User: How does this 64-residue minibinder sit on its target, the 4a-hydroxytetrahydrobiopterin dehydratase from Saccharomycetales incertae sedis?

Starting design: SEEELREMRRRRDLLMMLLAPFIAYYLLQEEIRRNGHHHHGEHIRATFEFPLSDGGVVRQTAEV

Target: MINKISKIPPIKLTSQQITGNLIGLRNWVCKDNNTSISKDFNFKNFEDTWSFLTKISMRSHLIGHHPTIVNTYNKVNLKLTTHDCNGLSDIDFKMAKKFDDYYKNYE

Structure prediction before any mutation:
């Protein structure tokens, strides 16, 4: 078991790459001087909200990459960044796209 | 072992994300109990932060 050797290190995306990746997403906006992306999610009730958060949690665990999650009742804000590169990497956008797919069930 | 500690941190992160709403509610109830606060008439609200091992954070608001 390799637990002290980094996998492939994340590569910080350029502004051009960030703009290109944002085209494939819905309502994600850059924050923190282009070092993060953020989106607000709204739900009818807490049951839907918690089921969404459960999917977010399981995906984050599977990938080993975690958003900042802000939850107030039926509102969720997710912010993705890659701390290892002090900016955005491909994994942030792959996860954002997956989270958008999850959210389709609640729109 | 280092592998065991890493796995414990992974499990802690998962549990934190899953349970944050319930932990926040419990912590708020304990704070109210310790301070003798009355629930009658107004909502009491607090936000709790739960850091994750890779730099992510769960910020969870609770209200009673």
């Amino acid at each position: 078991m390799i637990n002290k050797i980094s996998k492939i290190p994340p590569i910080k995306l350029t502004s051009q790459q960030i703009t290109g990746n944002l085209i494939g997403l819905r309502n994600w906006v850059c924050k923190d001087n282009n070092t993060s992306i953020s989106k607000d999610f709204n739900f009818k009730n807490f049951e839907d909200t918690w089921s969404f958060l459960t999917k977010i949690s399981m995906r984050s665990h599977l990938i080993g990459h975690h958003p900042t999650i802000v939850n107030t009742y039926n509102k969720v804000n997710l912010k993705l960044t890659t701390h290892d590169c002090n900016g955005l990497s491909d994994i942030d956008f792959k996860m954002a796209k997956k989270f958008d797919d999850y959210y389709k069930n609640y729109e | 072992s280092e592998e065991e500690l890493r796995e414990m941190r992974r499990r802690r992160d998962l549990l934190m994300m899953l349970l944050a709403p319930f932990i926040a509610y419990y912590l708020l109830q304990e704070e109210i109990r310790r301070n003798g606060h009355h629930h009658h008439g107004e909502h009491i609200r607090a936000t709790f932060e739960f850091p994750l091992s890779d730099g992510g954070v769960v910020r969870q608001t609770a209200e009673v």

Reply: All structures and binding outcomes here are computed predictions, not measurements. The binder's first helix lays Leu14, Met17, Leu18, Pro21 and Phe22 along a target helix running from Phe46 to His61. Its second strand pairs with a target strand through backbone hydrogen bonds to Ile69 and Asn71. Between these patches, the binder's loop residue Asp54 hydrogen-bonds to the target's His66 and His83.

User: What happens with R6M, D13E, L14I and F22K?

Reply: This variant is expected to hurt badly, so the starting design remains the running best. In the original helix, Asp13 rests against the target's His66, Leu14 against Ser57 and His61, and Phe22 against Trp50, while Arg6 has no stable partner. The variant cannot be placed reliably. Lysine may be a poor substitute for an aromatic ring beside tryptophan, but no replacement is tested alone.

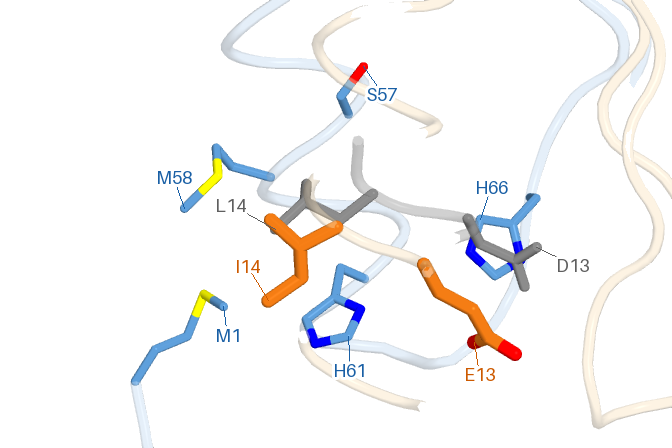
L14I and D13E, with old side chains gray and new ones orange, near the target's Ser57, His61 and His66 in blue. Each close-up shows one of several predicted models, with close polar atoms joined by dashes; the text counts only contacts that most of the models share.

User: What about F50Y?

Reply: It is expected to help, and becomes the running best. Neither ring at this position in the binder's first strand holds a target contact. Elsewhere, Leu18 and Pro21 gain packing against the target's Trp50, while hydrogen bonds to its Trp50 and Thr72 and Val58's packing against its Ile69 disappear. The added hydroxyl may act indirectly.

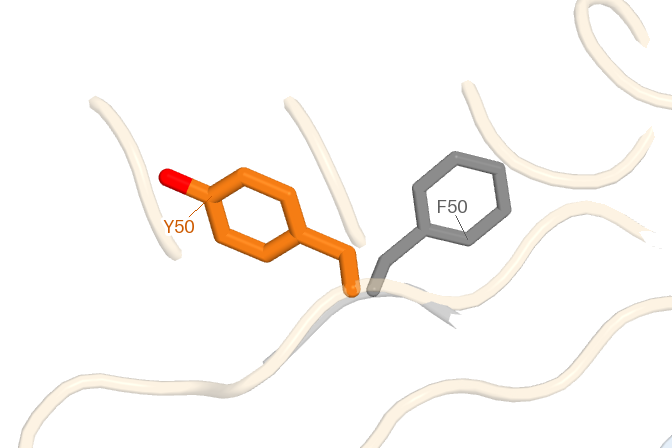
F50Y, with no target residue close enough to draw.

User: And G56A with Q60N?

Reply: The pair is expected to help, and both carry forward. In the second strand, Gly56 only grazed the target, whereas alanine packs against its His66, plausibly filling a small gap with the methyl group. The shorter Asn60 keeps a hydrogen bond to the target's Asn71 but gives up glutamine's other contacts there, and binder Thr61 stops packing against Thr72. Either replacement could be responsible.

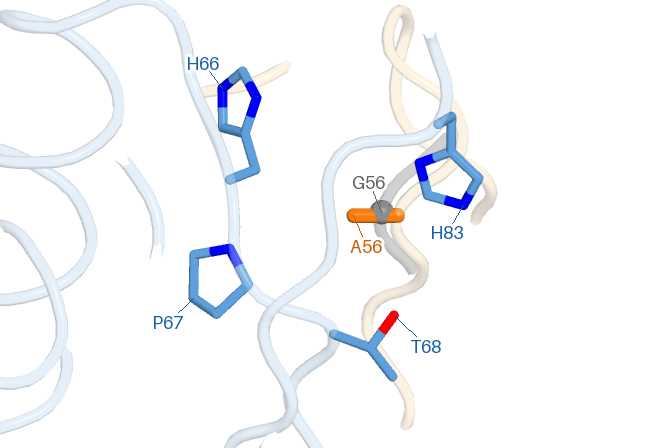
G56A beside the target's His66, Pro67, Thr68 and His83.

User: Does R45E matter?

Reply: No real change is expected, and it is not kept. This first-strand position has no lasting target contact with either charge.

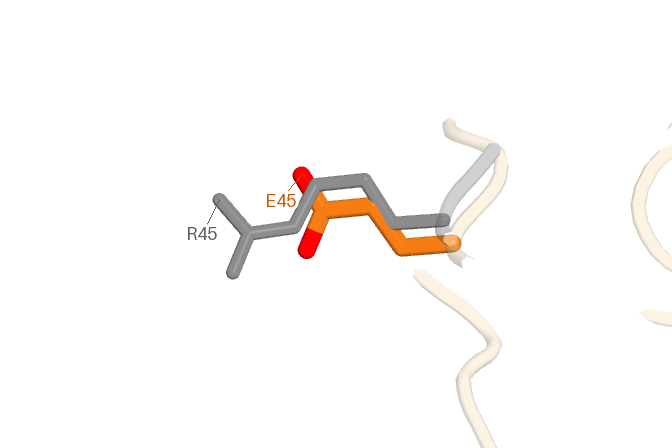
R45E, with no target residue in drawing range.

User: How do E3V, R6F, M17H and V58P fare?

Reply: They are expected to hurt severely and are dropped. Glu3 and Arg6 made little or no contact, but Met17 nestled among the target's Ser57, Ser60, His66 and Ile69. With no dependable model of the new complex, the cause is uncertain. Histidine may fit worse than flexible methionine, and proline, lacking a backbone amide hydrogen, may disrupt the second strand.

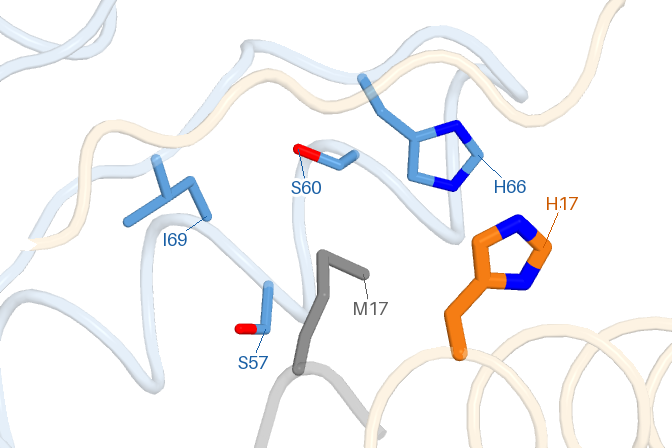
M17H laid onto the earlier pose, by the target's Ser57, Ser60, His66 and Ile69.

User: What does I44V do?

Reply: It is expected to be neutral, so Ile44 stays. Neither side chain engages the target from the first strand, although binder Arg59 loses its packing against the target's Val70.

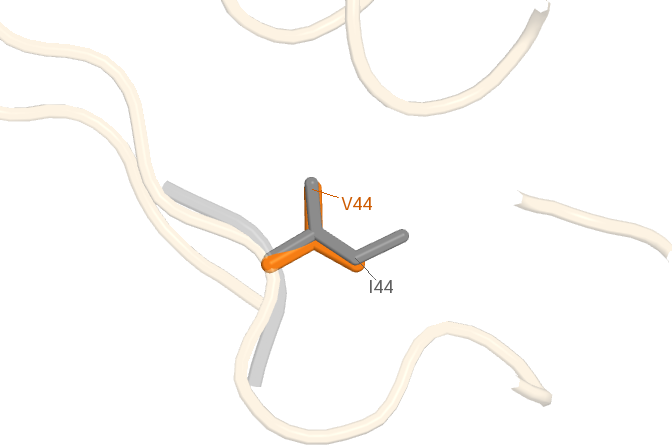
I44V, with no target residue near enough to show.

User: What about E3Y, M17F, D54N and A56S?

Reply: Together they are expected to hurt greatly, and the running best stands. No trustworthy arrangement emerges. Glu3 was peripheral, but Met17, Asp54 and Ala56 all touched the target's His66. A rigid ring, a lost charge or an added hydroxyl could each disturb that cluster.

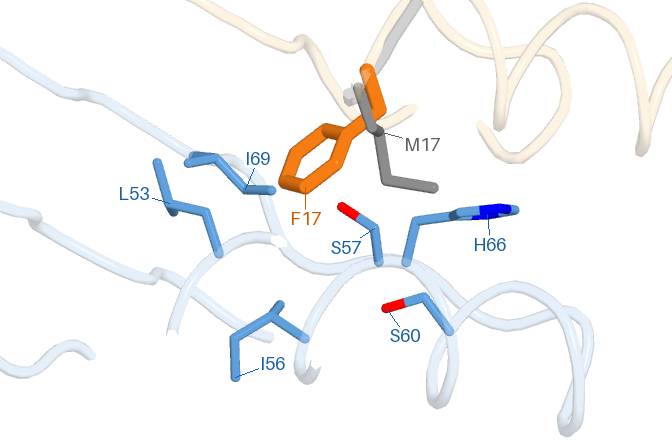
M17F overlaid on the earlier pose, near the target's Leu53, Ser57, Ser60, His66 and Ile69.

User: And R11Y, A56G, V57K and N60H?

Reply: This set is expected to hurt and is left behind. Tyr11 gains packing against the target's His61, Lys57 against Thr68, and His60 against Phe46 and Asn71. However, Gly56 loses alanine's fit against His66, and one backbone bond from position 57 shifts from the target's Thr68 to Pro67. Those changes may outweigh the added contacts.

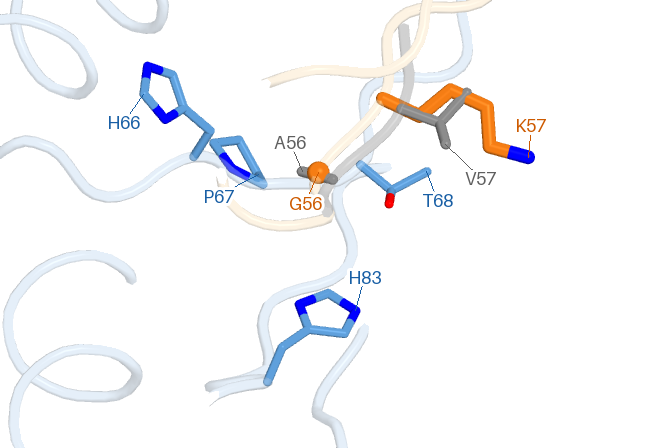
V57K and A56G with the target's His66, Pro67, Thr68 and His83.

User: What comes of Q29M, E31K, R45E and P51E?

Reply: These are expected to help, and all four join the running best. None of these sites in the first helix and first strand holds a target contact before or after. Elsewhere, binder Thr61 and Glu63 gain packing against the target's Thr72, while Gly55 loses a backbone bond to its His83. An effect on the binder's fold or charge is possible, but the contacts do not identify a cause.

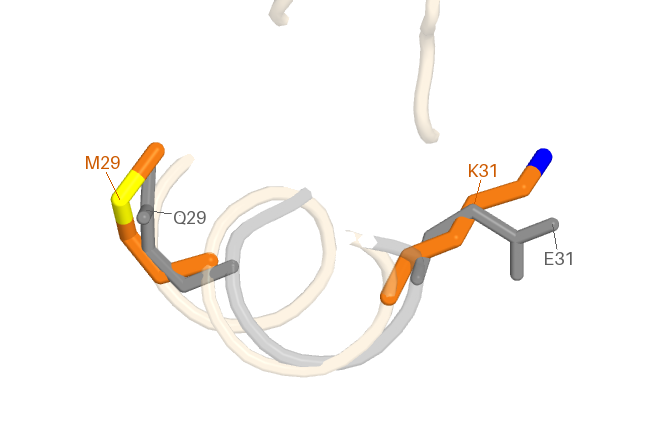
Q29M and E31K, with no target residue close enough to appear.

User: How about L18K?

Reply: On its own it is expected to hurt, so Leu18 stays. From the binder's helix, leucine packs against the target's Trp50, Thr54 and Ser57, while lysine only brushes Trp50, Ser57 and Met58. This patch appears to prefer a branched, nonpolar side chain to one whose charged tip needs water.

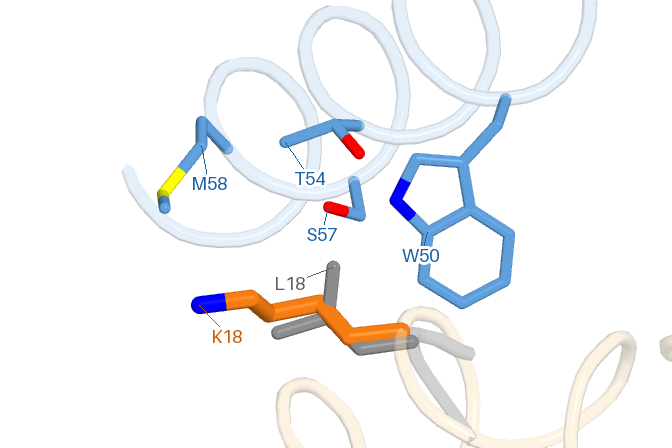
L18K facing the target's Trp50, Thr54, Ser57 and Met58.

User: What of R10H, D13E, A56F and V57I?

Reply: The combination is expected to hurt a great deal and is discarded. His10 loses arginine's hydrogen bond to the target's His61, and Glu13 has no stable partner. Phe56 spreads across the target's His66, Pro67, Thr81 and His83, but Ile57 loses the bond to Thr68, and Asp54 its bond to the His66 backbone. The binder's helix also sheds some packing, though new backbone bonds form to the target's Trp50 and Tyr73. The bulky ring may shift the binder, but it cannot be blamed alone.

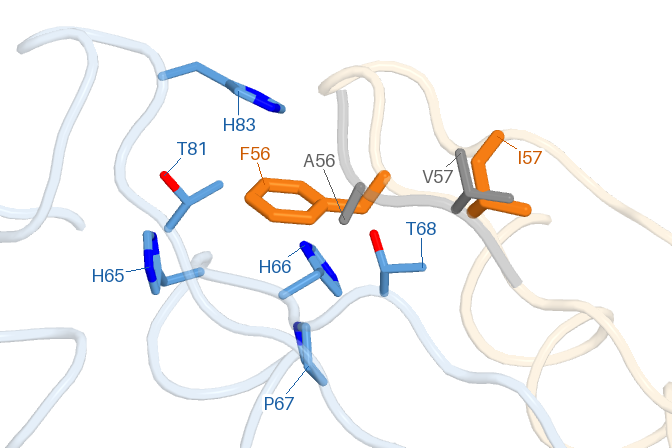
A56F and V57I by the target's His66, Pro67, Thr68, Thr81 and His83.

User: And M29Q, A56G, V57T and N60Q?

Reply: They are expected to hurt, leaving the running best unchanged. Position 29 still has no stable contact, Thr57 keeps valine's backbone bonds, and Gln60 adds contacts with the target's Asn71. The visible loss is again Ala56's packing against the target's His66, making it a plausible cause.

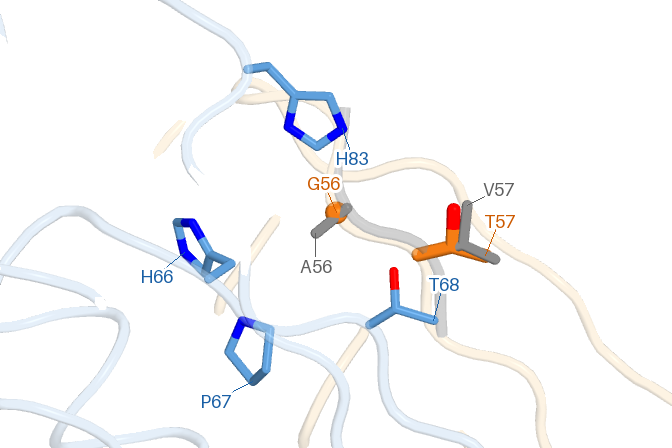
V57T and A56G near the target's His66, Pro67, Thr68 and His83.

User: What happens with M17Y, G55Y, V57L and R59W?

Reply: This variant is expected to hurt heavily and is not adopted. Previously, Met17 packed against the target's Ser57, Ser60 and His66, Gly55 skimmed His83, and Val57 and Arg59 paired with its strand. The binder now has no reliable placement. Three new aromatic rings may crowd the interface.

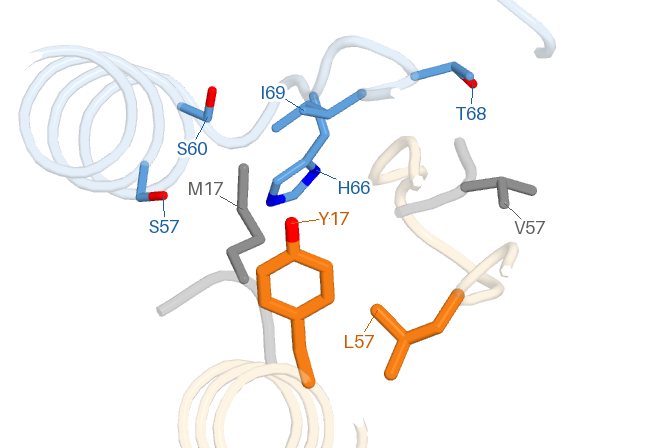
M17Y and V57L laid onto the earlier pose, with the target's Ser57, Ser60, His66, Thr68 and Ile69.

User: What about R6N with R10S?

Reply: Little difference is expected, and neither is retained. Helix position 6 remains without a partner. Arg10 packed against the target's His61 and bonded to its backbone; serine loses the packing but still hydrogen-bonds to that residue, which may suffice.

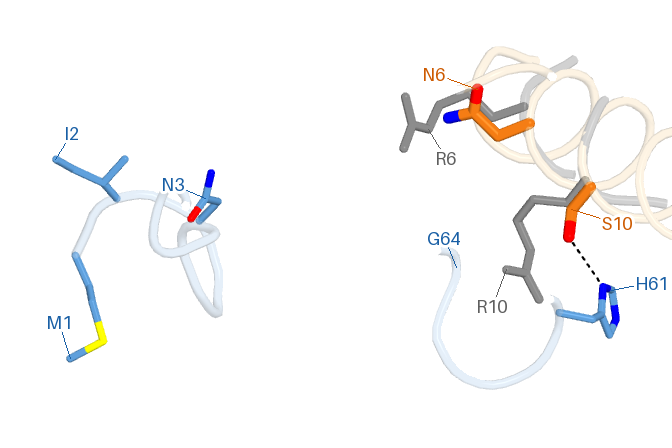
R10S and R6N near the target's Met1, Ile2, Asn3, His61 and Gly64.

User: And N60Q alone?

Reply: It is expected neither to help nor to hurt, so Asn60 stays. Glutamine adds packing and a bond to the backbone of the target's Asn71, while binder Met17 loses its packing against Ser60. This suggests that Ala56 supplied the earlier gain from G56A and Q60N, although the surrounding design has since changed.

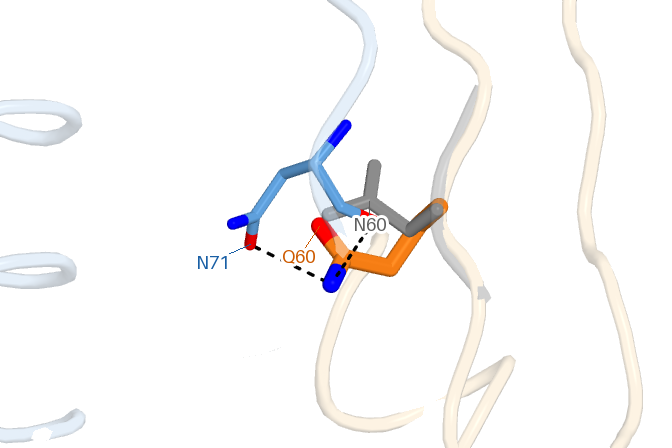
N60Q beside the target's Asn71.

User: How does R10Y fare?

Reply: Predicted binding stays about level, and Arg10 remains. Tyrosine packs against the target's Ile5 instead of His61, while its backbone hydrogen-bonds to His61. Position 10 seems to accept quite different side chains.

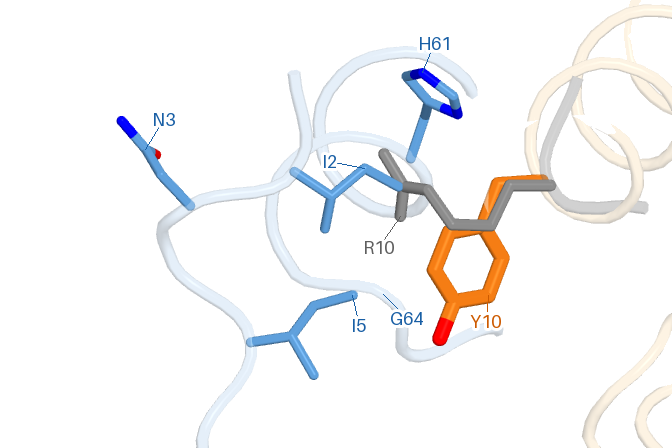
R10Y with the target's Ile2, Asn3, Ile5, His61 and Gly64.

User: What does V57L do?

Reply: No appreciable effect is expected, so Val57 is kept. Leucine preserves the bonds to the target's Thr68 and Ile69. These come from the binder's backbone, which probably explains the tolerance.

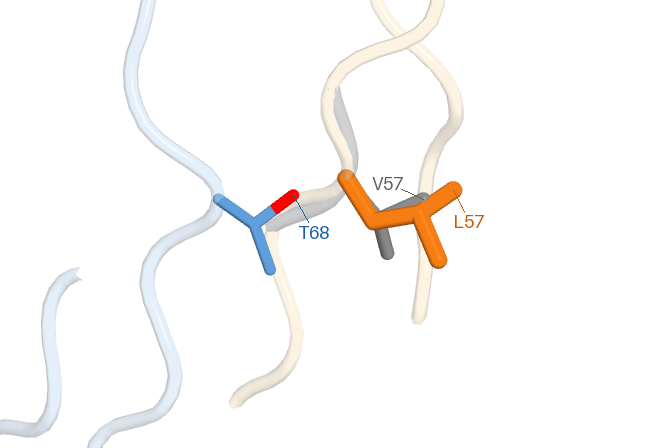
V57L next to the target's Thr68.

User: Which design is best overall?

Reply: It carries Q29M, E31K, R45E, F50Y, P51E, G56A and Q60N. Together these are expected to help greatly relative to the start, and the interface is modelled with confidence.

Its sequence is: SEEELREMRRRRDLLMMLLAPFIAYYLLMEKIRRNGHHHHGEHIEATFEYELSDGAVVRNTAEV

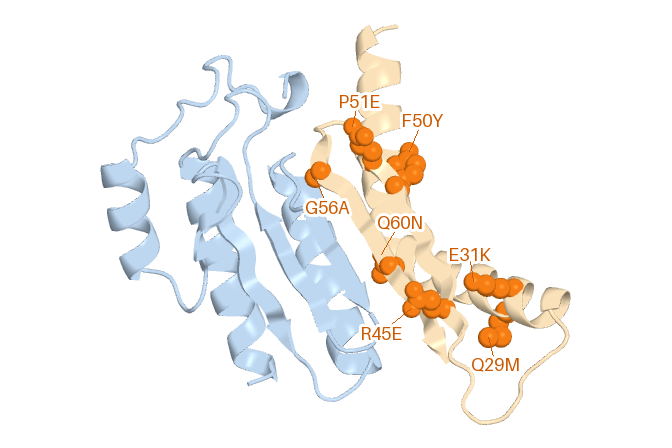
The whole complex, with the target pale blue, the binder pale orange and side chains that differ from the start as orange spheres.

User: What does this target want from a binder?

Reply: The predictions favor a nonpolar helix face of Leu14, Met17, Leu18, Pro21 and Phe22 against the target's helix, with the most direct evidence for Leu18. Around the target's His66, they favor keeping the binder's Leu52, the hydrogen-bonding Asp54 and, by inference, a small alanine at 56. Binder positions 57, 59 and 61 carry the backbone pairing and should suit a strand. Valine or leucine serves at 57, either amide at 60, and arginine, serine or tyrosine at 10. Replacements away from the interface, such as F50Y, can also be expected to help.

The predictions disfavor lysine at binder position 18. Less certainly, because these came only in combinations, they disfavor rings at 17, lysine at 22, glycine or a bulky ring at 56, and proline in the pairing strand.